# Antibody Fv design against a Prochlorococcus helix-turn-helix protein

The target is a helix-turn-helix domain protein from an unclassified Prochlorococcus.

Target sequence: MTPTNFLNTQQAAELLRVSGSWLRQRKAKKIFKPGTHYVYSTGNIYGTLLWHVIALQEWQRDQTCQLEAKPEINASRIETYCSGKD

Starting Fv, with heavy (HC) and light (LC) chains each numbered sequentially: VH: QVQLVQSGAEVKKPGASVKVSCKASGYDFLWAIINWVRQATGQGLEWMGGMYPRAGLIGYAQKFQGRVTMTTNTAISTAYMELSSLRSEDTAVYYCVRQRYKFTSDRYYSLFDPWGQGTLVTVSS VL: QSVLTQPPSASGTPGQRVTISCSGSSSKIGGLDISWYQQLPGTAPKLLIYSNNKRASGVPDRFSGSKSGTSASLAIGGLQSEDEADYYCAATSFFQVGYAVFGGGTRLTVL

Here is the predicted structure of the unmutated complex.
Amino acid sequence: MTPTNFLNTQQAAELLRVSGSWLRQRKAKKIFKPGTHYVYSTGNIYGTLLWHVIALQEWQRDQTCQLEAKPEINASRIETYCSGKD
Amino acid sequence: QVQLVQSGAEVKKPGASVKVSCKASGYDFLWAIINWVRQATGQGLEWMGGMYPRAGLIGYAQKFQGRVTMTTNTAISTAYMELSSLRSEDTAVYYCVRQRYKFTSDRYYSLFDPWGQGTLVTVSS
Amino acid sequence: QSVLTQPPSASGTPGQRVTISCSGSSSKIGGLDISWYQQLPGTAPKLLIYSNNKRASGVPDRFSGSKSGTSASLAIGGLQSEDEADYYCAATSFFQVGYAVFGGGTRLTVL
Repeated sequence: MTPTNFLNTQQAAELLRVSGSWLRQRKAKKIFKPGTHYVYSTGNIYGTLLWHVIALQEWQRDQTCQLEAKPEINASRIETYCSGKD
Repeated sequence: QVQLVQSGAEVKKPGASVKVSCKASGYDFLWAIINWVRQATGQGLEWMGGMYPRAGLIGYAQKFQGRVTMTTNTAISTAYMELSSLRSEDTAVYYCVRQRYKFTSDRYYSLFDPWGQGTLVTVSS
Repeated sequence: QSVLTQPPSASGTPGQRVTISCSGSSSKIGGLDISWYQQLPGTAPKLLIYSNNKRASGVPDRFSGSKSGTSASLAIGGLQSEDEADYYCAATSFFQVGYAVFGGGTRLTVL
């Protein structure tokens, strides 16, 4: 068992149902932030790129909820549904 | 109303196993971590492990590695903790606890709420 | 993995302000987000403070949290008899799913 909040690029892509290229593109465009959405596993020059699964999934939910909250939709109901409130 | 409801108290003999259930309601079960924390009578809180149901990620405390198994049945929003090879020092109240991470622009934090009501497991000969 | 140290006991009289400390085995507690839990006798713990200084819903404003680079503190002002309880600090891991470390707990007596 490897209890971690992190997956490699292939594993993260499979879980999120995106491509590894999609993930790397968001990293390259600075949409995903080091120390939040990803880390390098070691301090060496060839450290493995690892993705914080929960941070990525929260990002996905937030993006989806922003799209559903467009002004022409009943934004107050969508905001409540998507806020993650108890 | 977010709520975690645990199975009832158990009495076990040394060497047996116990499986405690934790039924969640009032939130999307897949989007939060379920932790298991125990407390022996008059003692502090001891983290045993946690599981993120959406990804099947599991972390066990080293002390319990090899004796604890955490599973879920997502269809009924229920988490389970099974502890095997029970000893008298395993007598404790076992809690399930929801944990959510929050990420801001410059840090993260998490919230441990709610807690289940606790399940007393007594191990005696 | 860091160990969180709390005084085993604290006391005060009604109306006083009491503080409970939480320190790491190293000076690095400053990078961690600390939460605080109240456990009344015979009950499950209840979240009081998260993110170092934010009160959970329904928690009176006489409860406050703070953190400096080497320690965190829970302050209870206007002490009341119902505040008699065990108090725990906790920190979580960015790297390990579900991982939490709890302080040893502080038993608060209201005299």

All structures are predicted, and the effect of each change is inferred from how a model rates the interface, not from measurement.

## Trial 1

HC Arg54→His, in CDR-H2, ranks about level with the starting design. His54 forms a hydrogen bond to target Gln57, whereas the starting design has no reliable binding pose. The bond brings no clear gain, so the starting design remains the template, the running best on which changes are made.

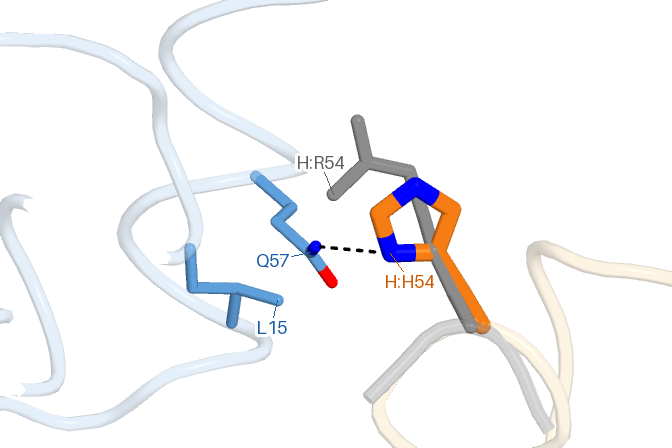
HC Arg54→His near target Leu15 and Gln57, with the old side chain gray, the new one orange and target residues blue. Each close-up shows one of several predicted models, with close polar atoms joined by dashes; the text follows the consensus of the predictions, so the two can differ.

## Trial 2

HC Phe103→Leu, in CDR-H3, is disfavored by the calculation. Leucine keeps the hydrophobic character but gives up the aromatic ring. Neither design docks reliably, so contacts cannot explain the drop.

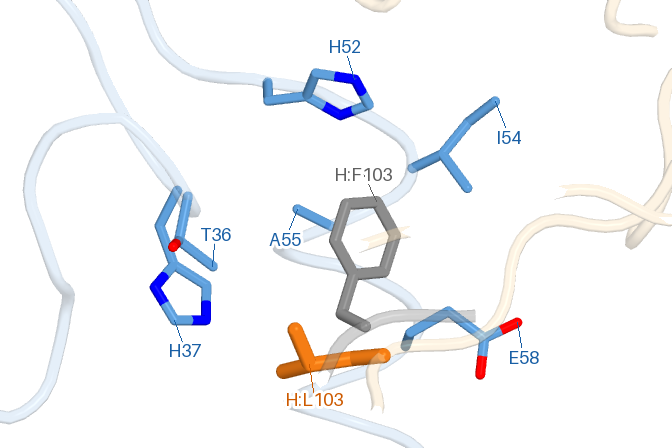
HC Phe103→Leu with target Thr36, His52, Ile54 and Glu58.

## Trial 3

Combining HC Tyr101→Phe, HC Phe103→Leu and LC Phe94→Tyr ranks worse than the template. A hydroxyl leaves CDR-H3 and another enters CDR-L3, but the pose stays uncertain. Leu103 is already unfavorable alone, so the trial says little about the other changes.

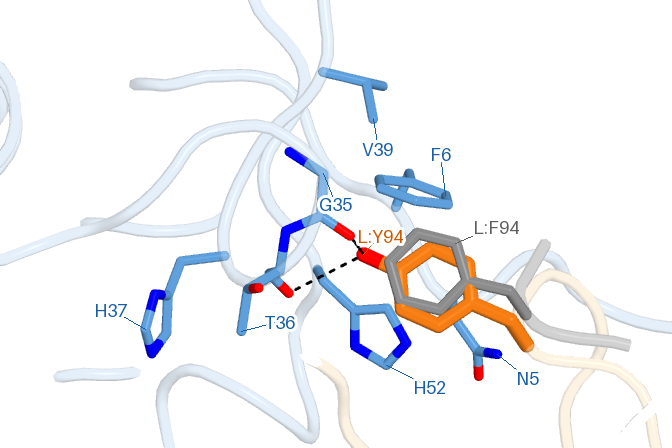
LC Phe94→Tyr with target Phe6, Gly35, Thr36 and His52.

## Trial 4

With HC Tyr52→Leu, Tyr101→His, Phe103→Tyr and Ser105→Val, the design underperforms in silico. CDR-H2 loses an aromatic ring and the tip of CDR-H3 is reshaped. No dependable pose emerges to show which change matters.

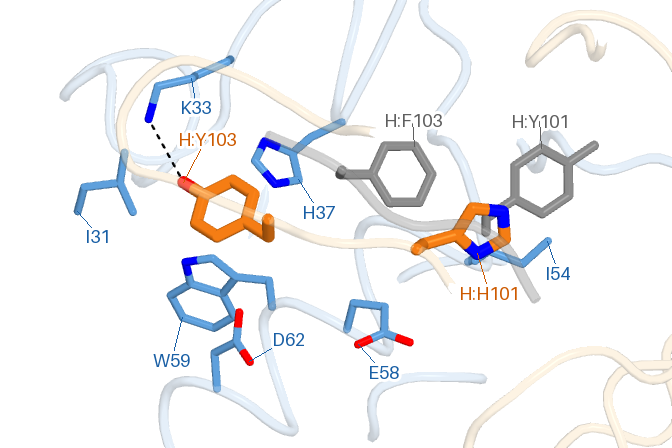
HC Phe103→Tyr and Tyr101→His with target Ile54, Glu58, Trp59 and Asp62.

## Trial 5

HC Arg54→Ser, Leu57→Tyr and Phe103→Asn together rank worse. The set removes a charge from CDR-H2, adds a ring to that loop and makes position 103 small and polar. Placement on the target is still unresolved, leaving the cause open.

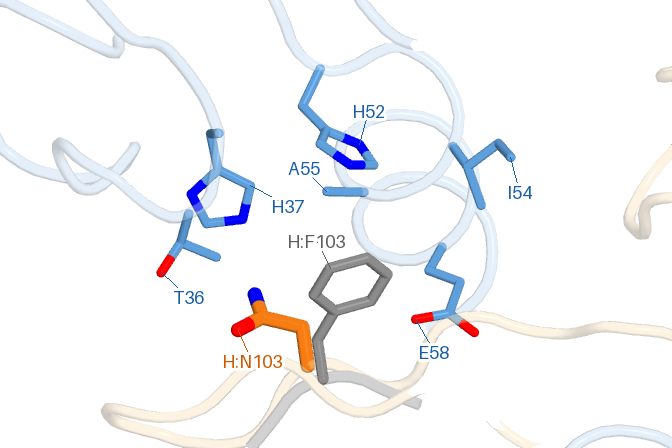
HC Phe103→Asn with target Thr36, His52, Ile54 and Glu58.

## Trial 6

HC Ile33→Leu, in CDR-H1, leaves the ranking essentially unchanged. The swap only moves a branch point in a hydrophobic side chain, and neither version has a settled pose. The template is retained.

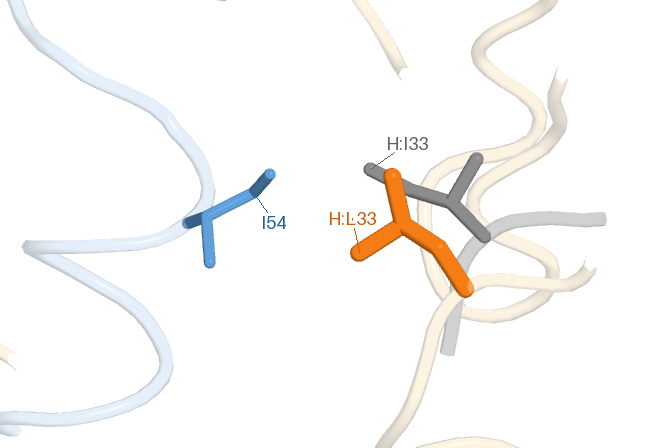
HC Ile33→Leu beside target Ile54.

## Trial 7

LC Val97→Thr, in CDR-L3, outperforms the template in silico and replaces it. A defined pose appears, in which the Thr97 side chain hydrogen-bonds to target Thr4 and Asn5 and its backbone also bonds to Thr4. Threonine has nearly the shape of valine, with a hydroxyl in place of a methyl. That hydroxyl probably helps anchor the loop on the target's polar N-terminal segment.

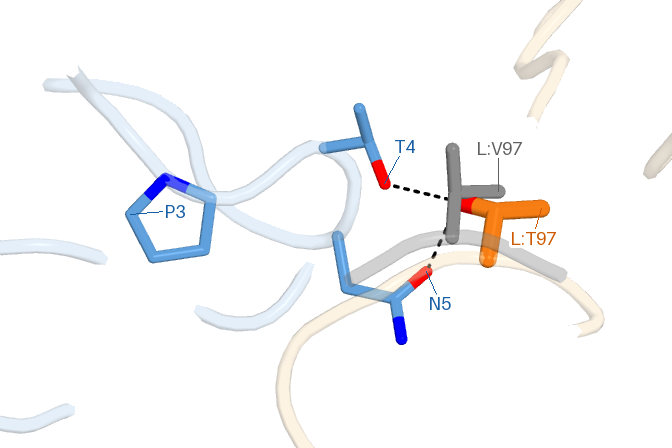
LC Val97→Thr with target Pro3, Thr4 and Asn5.

## Trial 8

A variant carrying HC Trp31→Gln, Ile58→Asn and Phe103→Gln with LC Phe95→Gln ranks far worse. In the template, HC Trp31 lies against target Gln57, Glu58, Arg61 and Tyr81, while HC Phe103 covers target Thr36, His52, Ile54, Ala55 and Glu58. LC Phe95 rests on target Pro3 and Phe6, and HC Ile58 only grazes target Thr4. The variant has no reliable pose, plausibly because flexible amides cannot replace so much aromatic surface.

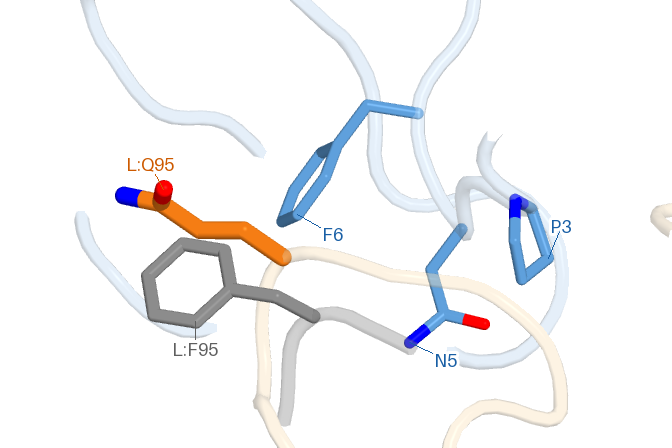
LC Phe95→Gln with target Pro3, Asn5 and Phe6.

## Trial 9

The calculation strongly disfavors HC Asp28→Glu and Arg54→Trp combined with LC Phe95→Leu and Thr97→Gln. HC Asp28 is peripheral in the template, and HC Arg54 leans on target Gln57. The LC changes remove both the ring over target Pro3 and Phe6 and the hydroxyl that bonds to target Thr4 and Asn5. Disturbing this anchor may explain why the pose is lost, though no change is isolated.

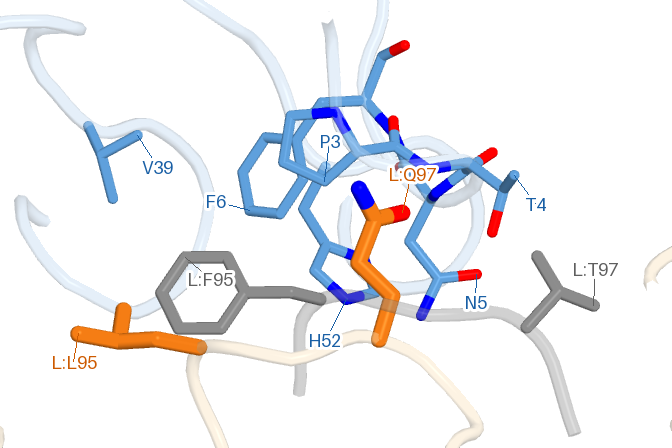
LC Thr97→Gln and Phe95→Leu, overlaid on the template's pose, with target Pro3, Thr4, Asn5 and Phe6.

## Trial 10

HC Tyr52→Val, Arg54→His, Leu57→Lys and Tyr101→Gly produce a much worse ranking. Both template tyrosines contact target Ile54, with Tyr52 also hydrogen-bonding to target Gln57 and Tyr101 to target Asn5. HC Leu57 sits against target Val53. Shrinking the tyrosines and placing a charge beside this hydrophobic patch probably undermines the fit, and the variant no longer docks convincingly.

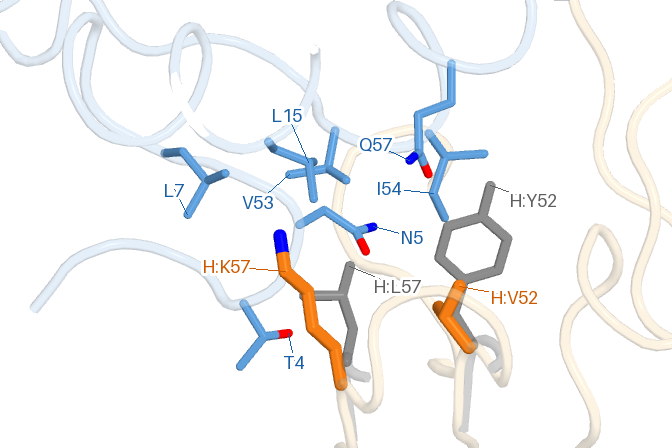
HC Leu57→Lys and Tyr52→Val, superimposed on the template's pose, with target Val53, Ile54 and Gln57.

## Trial 11

HC Ile33→Leu, Ala55→Gln and Tyr101→Arg, together with LC Phe95→Tyr, underperform by a wide margin. In the template, HC Ile33 and Tyr101 meet target Ile54, and HC Ala55 touches target Leu15. The pose becomes uncertain, perhaps because arginine and glutamine suit these nonpolar partners poorly. The more conservative changes at HC 33 and LC 95 cannot be judged separately.

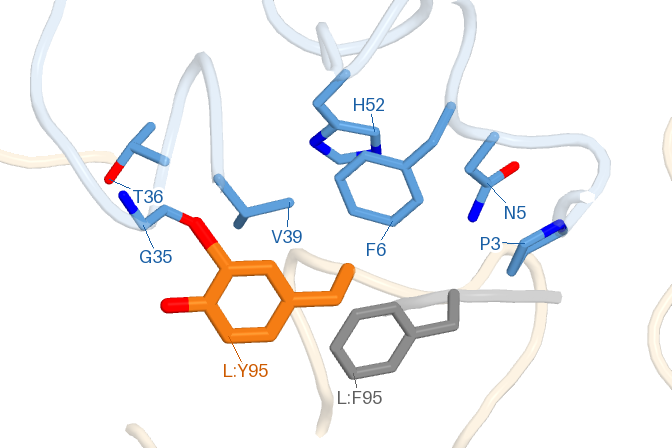
LC Phe95→Tyr with target Pro3, Asn5 and Phe6.

## Trial 12

HC Tyr101→Ser alone ranks worse. Tyrosine hydrogen-bonds to target Asn5 and contacts target Ile54, whereas the serine variant lacks a dependable pose. Serine keeps a hydroxyl but has little reach or nonpolar surface, which suggests that this position needs enough hydrophobic bulk to meet Ile54.

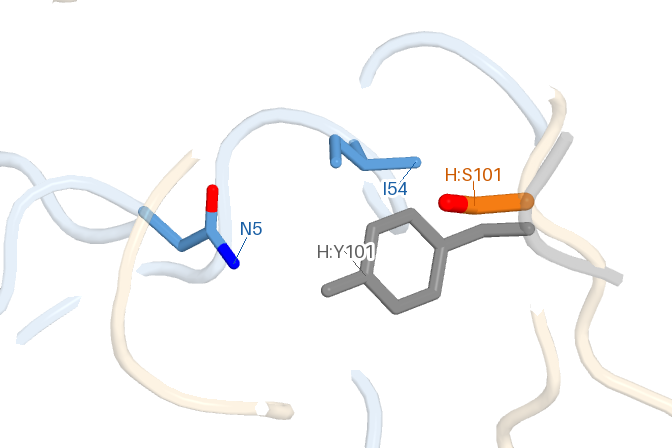
HC Tyr101→Ser with target Asn5 and Ile54.

## Trial 13

HC Ile33→Leu, Tyr52→Ser and Arg100→Asp with LC Phe94→Ile are heavily disfavored. The template's LC Phe94 nestles among target Phe6, Gly35, Thr36 and His52, a site that a β-branched isoleucine may fill poorly. HC Ser52 gives up the ring beside target Ile54, and HC Asp100 reverses a charge that lightly contacts target Asp86. Any of these could contribute to the loss of a defined pose.

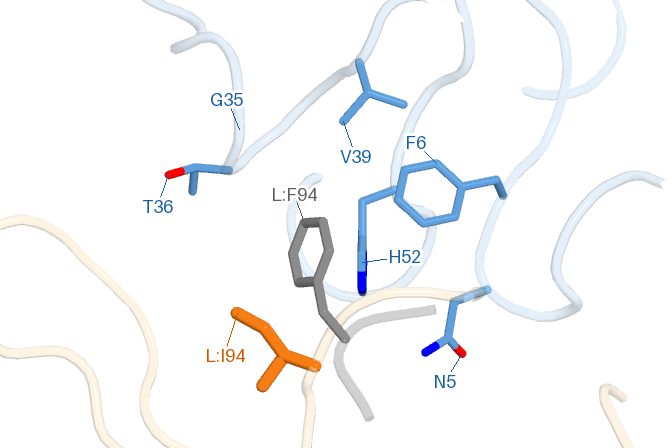
LC Phe94→Ile, laid onto the template's pose, with target Phe6, Gly35, Thr36 and His52.

## Trial 14

The set HC Tyr52→Gln, Leu57→Phe, Lys102→Ser and Phe103→Tyr ranks far below the template. It alters the residues facing target Val53 and Ile54 and removes the lysine that hydrogen-bonds to the backbone of target Gly84. It also adds a hydroxyl to the closely surrounded ring at HC 103. No reliable pose remains, and the individual effects are unresolved.

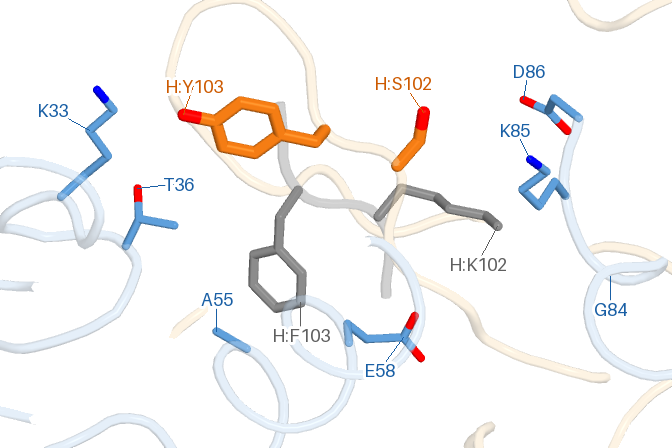
HC Phe103→Tyr and Lys102→Ser with target Thr36, Ala55, Glu58 and Gly84.

## Trial 15

HC Arg54→Leu, Leu57→Gln and Phe103→Lys with LC Phe95→Ser underperform sharply in silico. The rings that cover target Ile54 and Ala55 (HC 103) and target Pro3 and Phe6 (LC 95) both disappear, and the partner of target Val53 turns polar. This combined loss of hydrophobic contact is a likely reason that the variant fails to settle on the target.

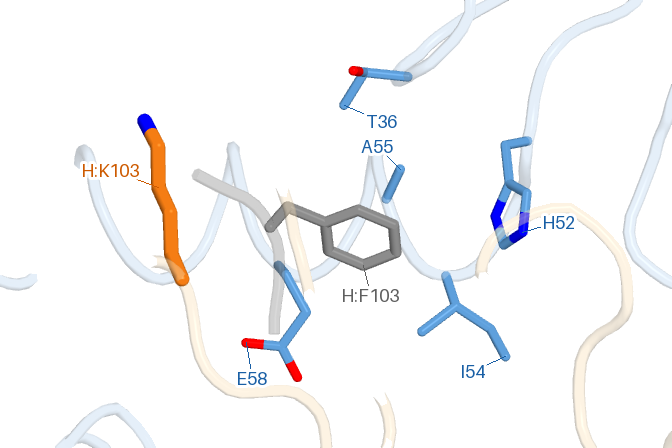
HC Phe103→Lys, placed on the template's pose, with target Thr36, His52, Ile54, Ala55 and Glu58.

## Trial 16

HC Tyr101→Ile with LC Gly31→Arg, Phe94→Tyr and Gln96→Glu is favored by the calculation and becomes the template. LC Tyr94 keeps the phenylalanine's contacts, reaches target Val39 and adds hydrogen bonds to the backbone of target Gly35 and Thr36. LC Glu96 lies against target Pro3 and bonds to the side chain and backbone of target Thr4, which glutamine only brushed.

HC Ile101 loses the bond to target Asn5 but still meets target Ile54, so that bond appears dispensable here. LC Arg31, in CDR-L1, makes no stable contact. The new CDR-L3 hydrogen bonds are a plausible source of the gain, although no change is tested alone.

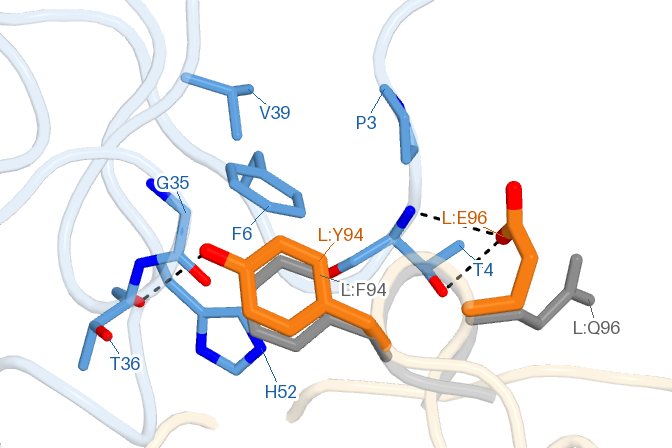
LC Phe94→Tyr and Gln96→Glu with target Pro3, Thr4, Gly35, Thr36 and Val39.

## Trial 17

HC Arg107→Asn and Phe112→Arg with LC Phe95→Tyr rank better, and all are carried forward. HC Asn107 hydrogen-bonds to target Thr36, where arginine had no lasting contact. LC Tyr95 preserves the packing against target Pro3 and Phe6 and extends its backbone bonding to target Asn5. LC Arg31 now bonds to the backbone of target Gly35, while HC 112 has no steady contact before or after.

A closer polar fit around target Gly35 and Thr36 may account for the improvement. Tyr95 also appears in trial 11, so the drop there probably depends on the residues accompanying it.

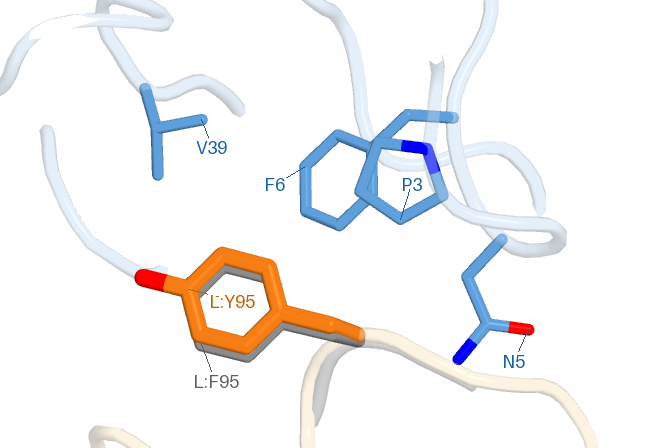
LC Phe95→Tyr with target Pro3, Asn5, Phe6 and Val39.

## Trial 18

LC Ser93→Glu, in CDR-L3, ranks far worse and is not kept. Serine only skims target Asn5, and glutamate makes no stable contact. The larger losses lie nearby: LC Arg31 gives up its bond to target Gly35, and LC Tyr94 no longer rests against target Gly35 and Val39. The longer, charged side chain may distort the loop and displace these residues.

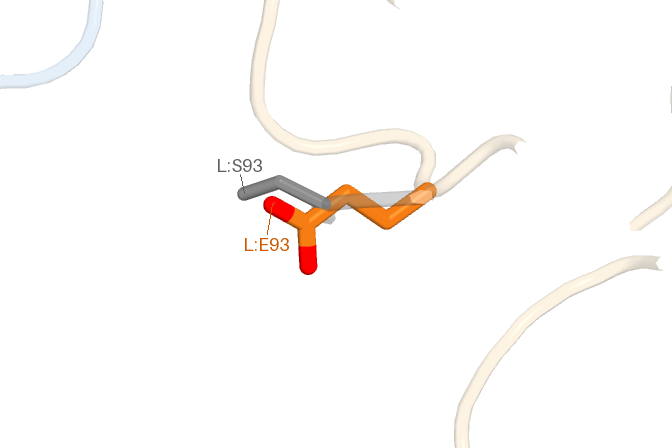
LC Ser93→Glu, with no target residue near enough to be drawn.

## Final design

The trial 17 design is the best overall. It ranks far above the start, with a moderately confident predicted interface. It carries HC Ile101, Asn107 and Arg112, and LC Arg31, Tyr94, Tyr95, Glu96 and Thr97.

Final sequence: VH: QVQLVQSGAEVKKPGASVKVSCKASGYDFLWAIINWVRQATGQGLEWMGGMYPRAGLIGYAQKFQGRVTMTTNTAISTAYMELSSLRSEDTAVYYCVRQRIKFTSDNYYSLRDPWGQGTLVTVSS VL: QSVLTQPPSASGTPGQRVTISCSGSSSKIGRLDISWYQQLPGTAPKLLIYSNNKRASGVPDRFSGSKSGTSASLAIGGLQSEDEADYYCAATSYYETGYAVFGGGTRLTVL

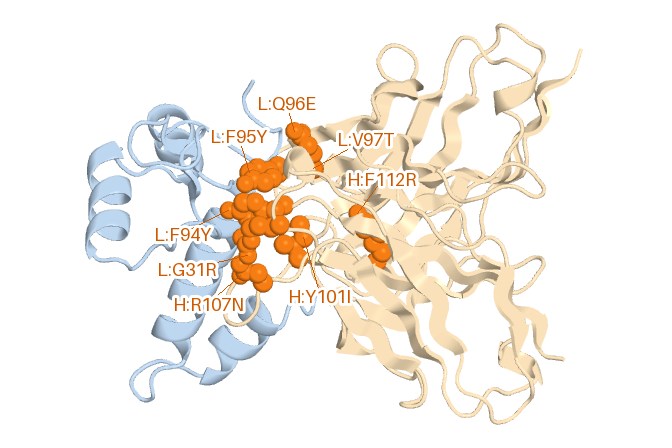
The final complex, with the target pale blue, the binder pale orange and side chains that differ from the start as orange spheres.

## What the target wants from a binder

At the target's N-terminal segment, the predictions favor a CDR-L3 that combines aromatic packing with hydrogen bonds. LC Thr97, the only gain isolated as a single change, supplies a compact hydroxyl for target Thr4 and Asn5. LC Glu96 also engages Thr4, and a ring at LC 95 covers target Pro3 and Phe6. The target's Gly35–Thr36 loop suits polar partners, provided by LC Tyr94, LC Arg31 and HC Asn107.

On the target helix, the predictions favor hydrophobic and aromatic side chains. HC Ile33, Tyr52, Ile101 and Phe103 surround target Ile54, HC Leu57 meets target Val53, and HC Trp31 lies across target Gln57, Glu58 and Arg61. Every variant that replaces HC Phe103 or Tyr52 ranks worse, though mostly alongside other changes.

The calculations argue against stripping rings from these contacts, placing charges beside target Val53 and Ile54, or shrinking HC 101 to serine. They also favor keeping the small serine at LC 93 over glutamate, since a residue with little target contact can still support the neighbors that carry the interface.